# Editing a minibinder against a DUF559 domain-containing protein

The target was a DUF559 domain-containing protein from Alphaproteobacteria.

Target sequence: MRSTSKATVKIARGLRRALSPPEVLLWQRLRLRPCGVKFRRQHPVGRYVADFYAPDARLIVEVDGVAHDRGDRPERDALRDDWLREQGLVVVRIAASDVLKDVDAVVDGLVRLILASR

Starting binder sequence: EELEAENLFKQYFGGGKFPFRFEMSKKQRKKLIKFLSENASPEEIEVFFKVLMKNPALLLEFMQIVAQASKISEEEFEKAMKKHFKKVMKEAKQ

Predicted starting complex, target first:
């Protein structure tokens, strides 16, 4: 039932992929600029979209796991990943299970790494 | 040799203490492994990685140099990585 009225023209025009539960949980923390560190979500890099990006460290953060199994084929994932890594940006992957288990630890690790860039 | 350097890299960066996996392209990995095998013993490589795991600033600098490996010349990469390696090994003596 909920998908009917809330599936309005906006959803049909929104080509953004839905965030998986671990991505939602992580963004809920990252959007608050923890320790003053800025993150962007769904950051465009060429023809691909990275899960998160921290400009201070030129760091791409990718959540790996169940979300990548939904409709993505391993071959397309490998090509996307190779291309992203070749752009001169640091790429780190975080297991979806680690985010679900302790998102605060994940955020703390990212923030410590990025603050070190200053 | 390159196999030993690659195995040590996987040991420290294939997952673990930090909730991250550092991702490299095949080209970046090849340049890094070649550098390590030509410039350090397996024992020195292990010390190098152990210091990186304890020092976020040195770890981030390392990752940034590797990330740029596909965009700079091999000579520029080797210079940057050699300077960084010496810096890390000096920290290890503390």

Every structure and binding outcome described here was computed rather than measured.

## The binder's loop and helix 4

Under the first edit, F20R, predicted affinity for the target fell sharply. Phe20, in a binder loop, had rested against the target's Val92, Ile94, Gly109 and Leu110, whereas arginine found no lasting partner. The binder's Phe18 took over part of that patch, but a charged side chain was probably a poor match for so nonpolar a surface. The starting design remained the template, the best design so far and the basis for the next edit.

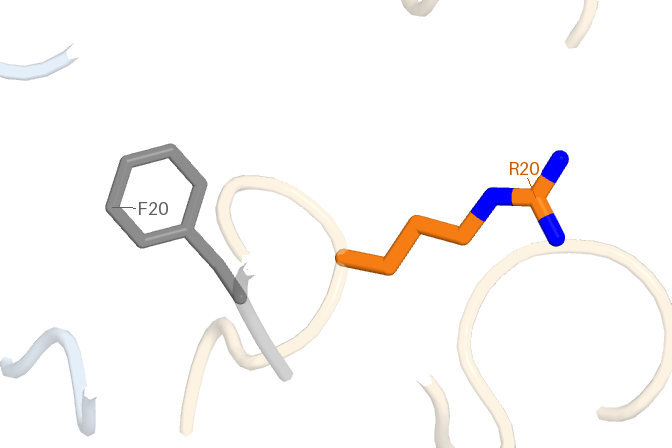
F20R, with the old binder laid onto the new pose, the old side chain gray and the new orange; target residues, otherwise blue, are too distant to be drawn. The close-ups each come from a single predicted structure, whose polar contacts are dashed; only those that persist from model to model count as bonds in the text.

The Q64L candidate was predicted to bind less strongly than the template. On binder helix 4, leucine kept glutamine's contact with target Val90 but could not reproduce its hydrogen bond to the backbone of target Ala57. The position may prefer a polar side chain, although this comparison did not prove that particular bond responsible.

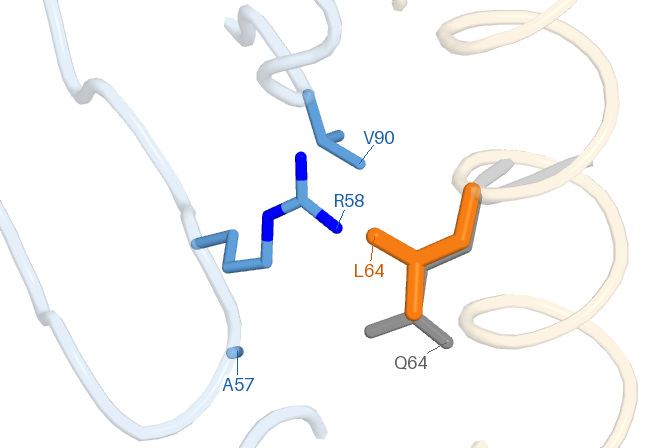
Q64L beside target Ala57, Arg58 and Val90.

The binder bearing L60K was modelled as engaging the target far less tightly than the template. Leu60, also on helix 4, had lain against target Ala57, Leu113 and Ser117. With lysine, the binder could not be placed reliably, so the likely explanation, the cost of burying a charge, rested on the old contacts alone.

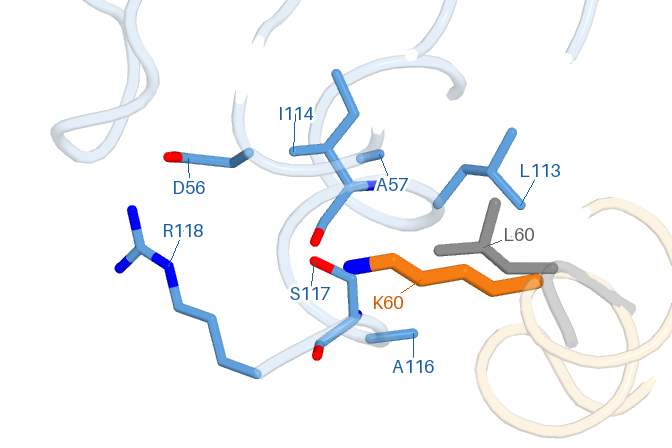
The L60K variant laid onto the earlier design's pose, near target residues including Ala57, Leu113 and Ser117.

E23Y left the template the better predicted binder. In the binder's loop, Glu23 had formed a salt bridge with target Arg85 and a backbone-to-backbone hydrogen bond with target Val91. Tyrosine still touched target Arg85 and Arg93 but made neither interaction, suggesting that packing could not replace the polar pairing.

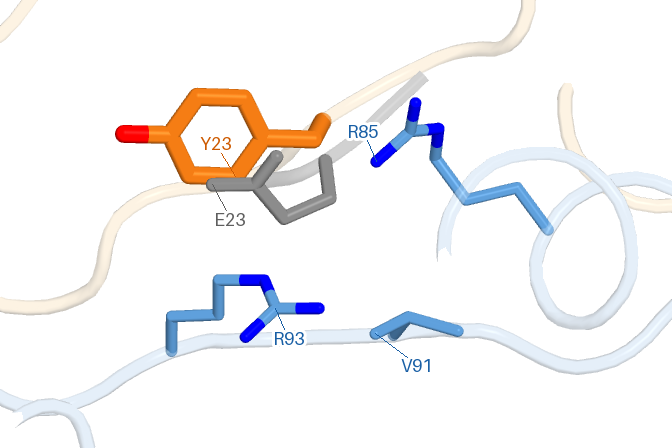
E23Y with target Arg85, Val91 and Arg93.

Under L60M, predicted affinity went up, and this candidate became the template. Methionine met the same target residues as leucine had: Ala57, Leu113 and Ser117. The contacts alone therefore did not explain the gain, though a flexible, unbranched side chain may have fitted that surface better while staying nonpolar.

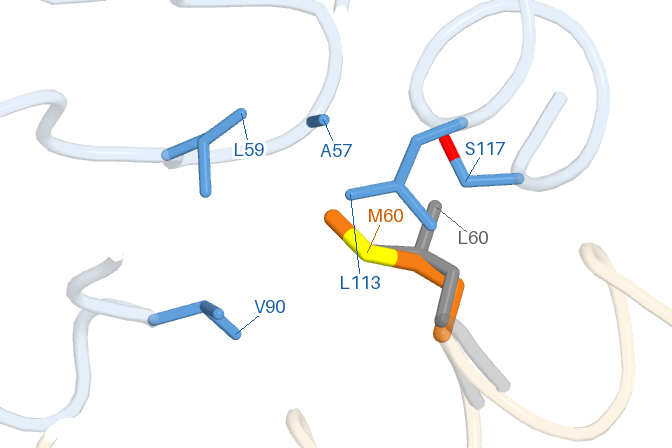
L60M among target Ala57, Leu59, Val90, Leu113 and Ser117.

The F20Y candidate was expected to bind about as strongly as the new template and was not carried forward. Tyrosine stayed against target Ile94, Gly109 and Leu110, giving up packing with Val92 and Val106 while hydrogen bonding to the backbone of Val106 and Leu110. Keeping the aromatic ring probably preserved what mattered, with no net benefit from the hydroxyl.

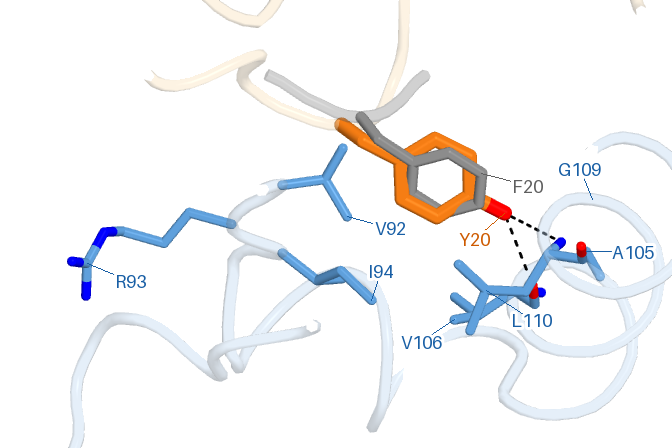
F20Y with target residues including Val92, Ile94, Val106, Gly109 and Leu110.

## Around target Arg85, Glu86 and Val90

The binder bearing S70V engaged the target about as tightly as the template in the prediction. Serine and valine at this helix 4 position both leaned on target Glu86, whose charged side chain presumably offered little reward for extra nonpolar surface. The template kept Ser70.

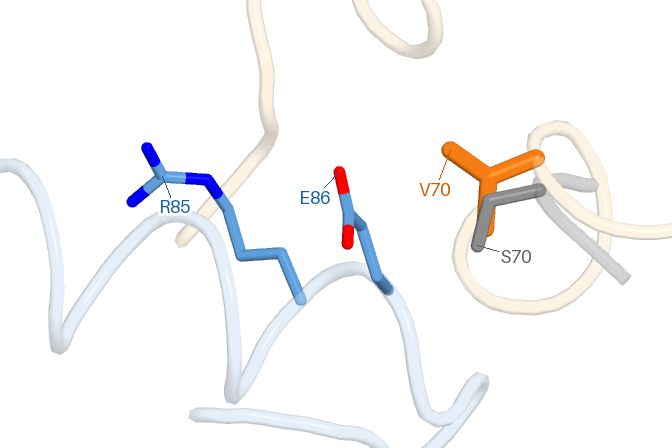
S70V next to target Arg85 and Glu86.

A67M left the template by far the better predicted binder. The small methyl group of Ala67, on binder helix 4, had sat against target Val90, and the methionine candidate yielded no trustworthy arrangement of the complex. The helix may approach too closely here to admit a long side chain.

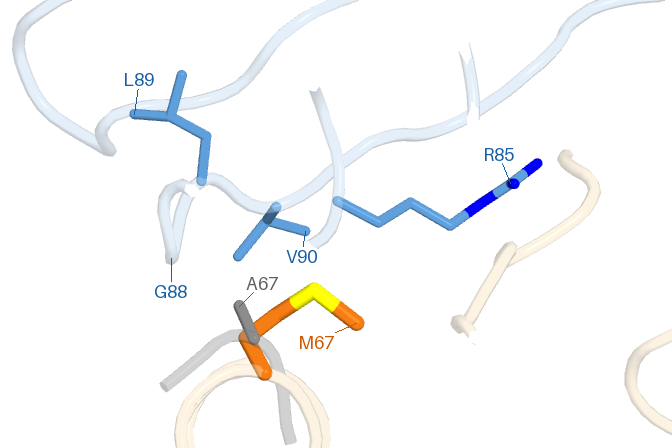
A67M with target Arg85, Gly88, Leu89 and Val90.

Under E23S, computed affinity went down. In this template, the binder's Glu23 formed salt bridges with target Arg85 and Arg93. Serine retained the backbone bond to target Val91 and made a hydrogen bond to Arg85, but a short, neutral side chain apparently could not stand in for the carboxylate.

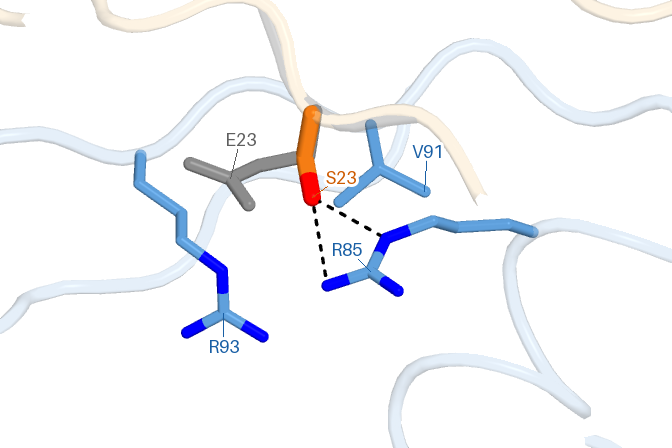
E23S beside target Arg85, Val91 and Arg93.

The E23K candidate was also predicted to bind less strongly. Lysine preserved the backbone bond to target Val91 and lay along target Arg85 and Arg93, but it brought a positive charge close to Arg93. Attraction had probably given way to repulsion.

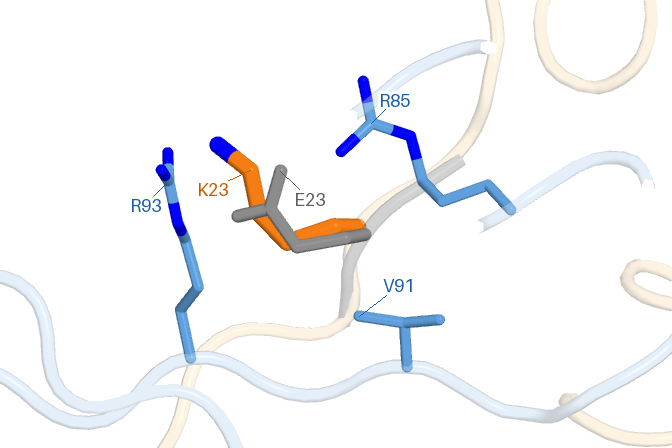
E23K beside target Arg85, Val91 and Arg93.

## Target Leu113 and the helix carrying Arg85

The binder bearing L59H was modelled as holding the target less tightly than the template. Leu59 on binder helix 4 had nestled against target Leu113, which histidine only grazed. The more polar ring seemed a poor substitute for hydrophobic contact between leucines.

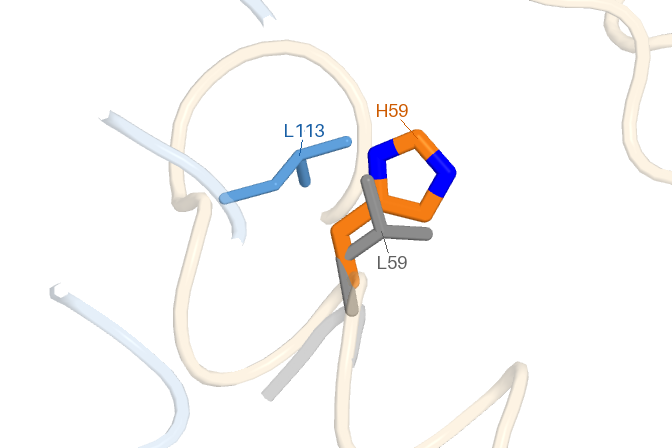
L59H with target Leu113.

Against Q28S, the template remained the better predicted binder. Gln28 had reached from binder helix 2 to hydrogen bond with the backbone of target Arg85. Serine, probably too short to span the gap, made no consistent contact, and the bond between binder Ser25 and target Glu86 disappeared as well.

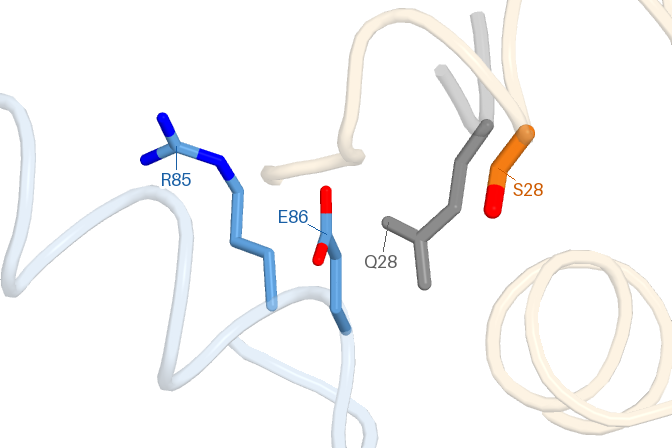
Q28S near target Arg85 and Glu86.

Under E23W, predicted affinity dropped steeply. Tryptophan kept the backbone bond to target Val91 and spread over target Asp81, Arg85, Val91 and Arg93, but the salt bridges were gone. Loss of negative charge was common to every replacement of binder Glu23 and was the likeliest shared cause. The contacts did not show why tryptophan cost so much.

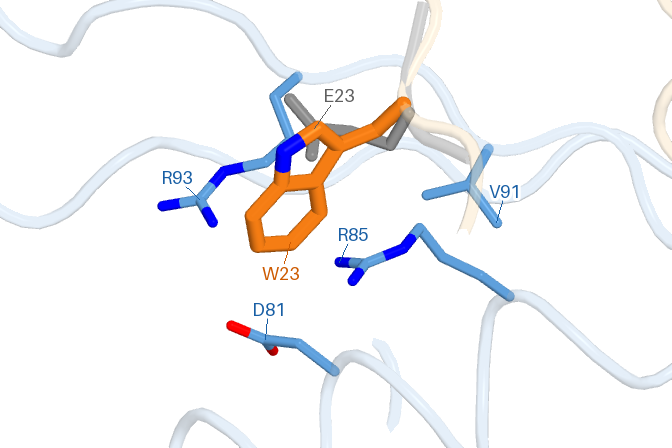
E23W with target Asp81, Arg85, Val91 and Arg93.

The K26L candidate was expected to bind about as strongly as the template and was set aside. On binder helix 2, lysine and leucine alike only brushed target Asp82. The opposite charges had formed no salt bridge, so there was probably little to lose.

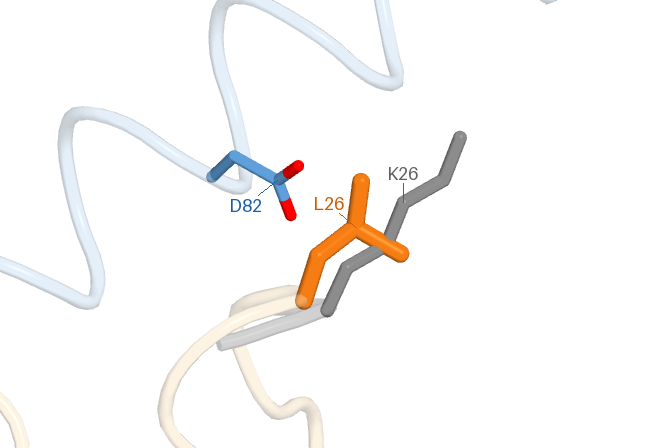
K26L near target Asp82.

## Along the target strand and the helix carrying Val106

The binder bearing Q64L, now built on the Met60 template, was again predicted to engage the target less tightly. Both side chains touched target Val90, and binder Met60 gained a contact there too. This time Gln64 had no hydrogen bond to lose, so the bond to target Ala57 could not account for both results, and the contacts left the preference for glutamine unexplained.

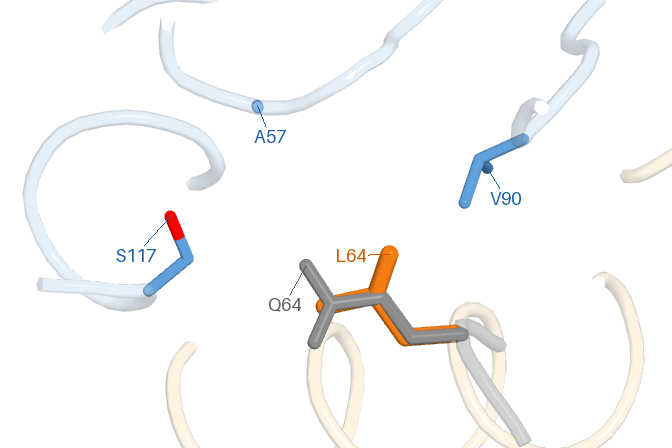
Q64L with target Ala57, Val90 and Ser117.

With M24F, the template was roughly matched as a predicted binder, and it stayed unchanged. Either side chain at this loop position merely skimmed target Arg85. Elsewhere, binder Phe22 gained contact with target Val92 and Leu113, while binder Leu59 and Met63 lost target Leu113 and binder Met60 lost target Ala57. These shifts may have cancelled out.

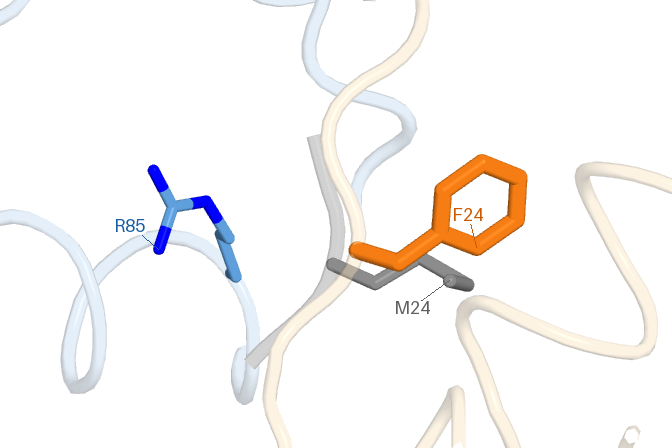
M24F next to target Arg85.

Under A67G, modelled affinity went down a long way. Removing the methyl group removed the packing against target Val90, leaving only glancing contact with target Arg85, Gly88 and Leu89. Glycine also tends to destabilize helices. Taken with A67M, this suggested a snug site suited to alanine.

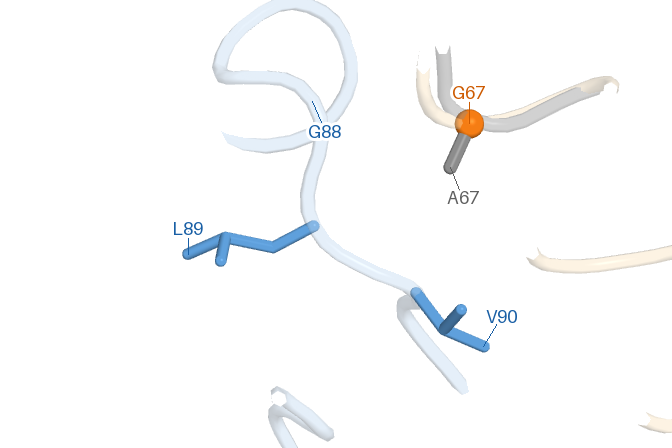
A67G with target Gly88, Leu89 and Val90.

The F22N candidate was predicted to bind much less strongly. Phe22 in the binder's loop had covered target Val90, whereas asparagine scarcely reached target Val91. Its binder neighbour Glu23 also lost its packing and backbone bond with Val91, gaining a backbone hydrogen bond to target Arg85 instead. The ring may therefore have both buried nonpolar surface and aligned the loop with the target strand.

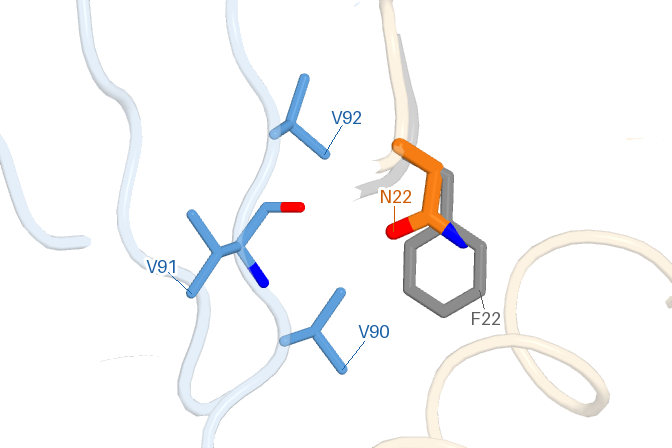
F22N along target Val90, Val91 and Val92.

The binder bearing P19M was modelled as engaging the target more tightly than the template, and it became the new template. Pro19 in the loop had hardly met target Asp98, but methionine settled against Ala105 and Val106 on a target helix, and binder Phe18 gained contact with target Leu113. A longer nonpolar side chain, perhaps helped by release from proline's backbone constraint, probably extended the hydrophobic interface.

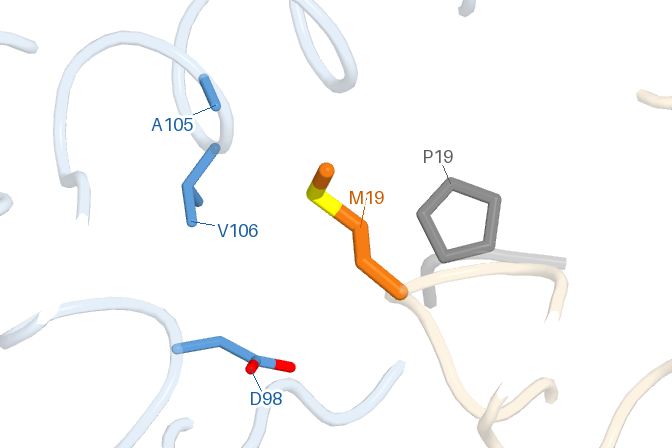
P19M with target Asp98, Ala105 and Val106.

## The whole interface

The best design overall carried L60M+P19M. It was predicted to bind better than the starting design, and its interface was modelled with confidence.

Final binder sequence: EELEAENLFKQYFGGGKFMFRFEMSKKQRKKLIKFLSENASPEEIEVFFKVLMKNPALLMEFMQIVAQASKISEEEFEKAMKKHFKKVMKEAKQ

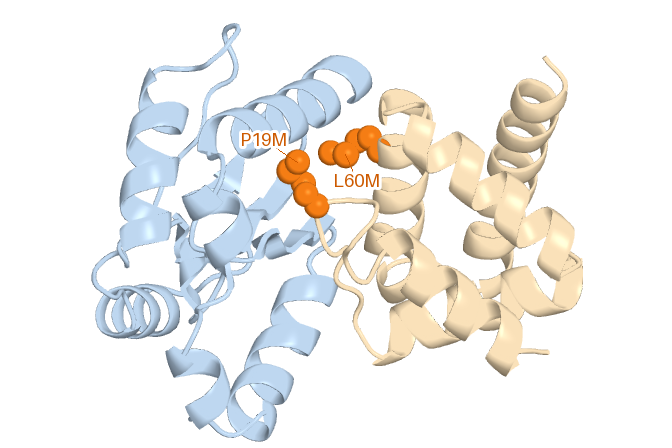
The final complex, with the target pale blue, the binder pale orange and the side chains changed by L60M+P19M as orange spheres.

The predictions favored a binder that lays a loop along the target strand, with backbone hydrogen bonds from binder Arg21 and Glu23 to target Arg93 and Val91, respectively. Within that loop, they favored methionine at 19 against target Ala105 and Val106, phenylalanine or tyrosine at 20 over target Ile94 and Leu110, phenylalanine at 22 on target Val90, and glutamate at 23 to pair with target Arg85 and Arg93.

On the binder's helices, the preferred residues were Leu59 and Met60 near target Leu113 and Ser117, Gln64 and a compact Ala67 against target Val90, and Gln28 reaching the backbone of target Arg85. Binder positions 24, 26 and 70 tolerated the one edit tried at each.

The predictions argued against putting charged or strongly polar side chains at binder positions 20, 22, 59 and 60, removing the negative charge at 23, shortening Gln28, placing leucine at 64, or exchanging Ala67 for glycine or a long side chain.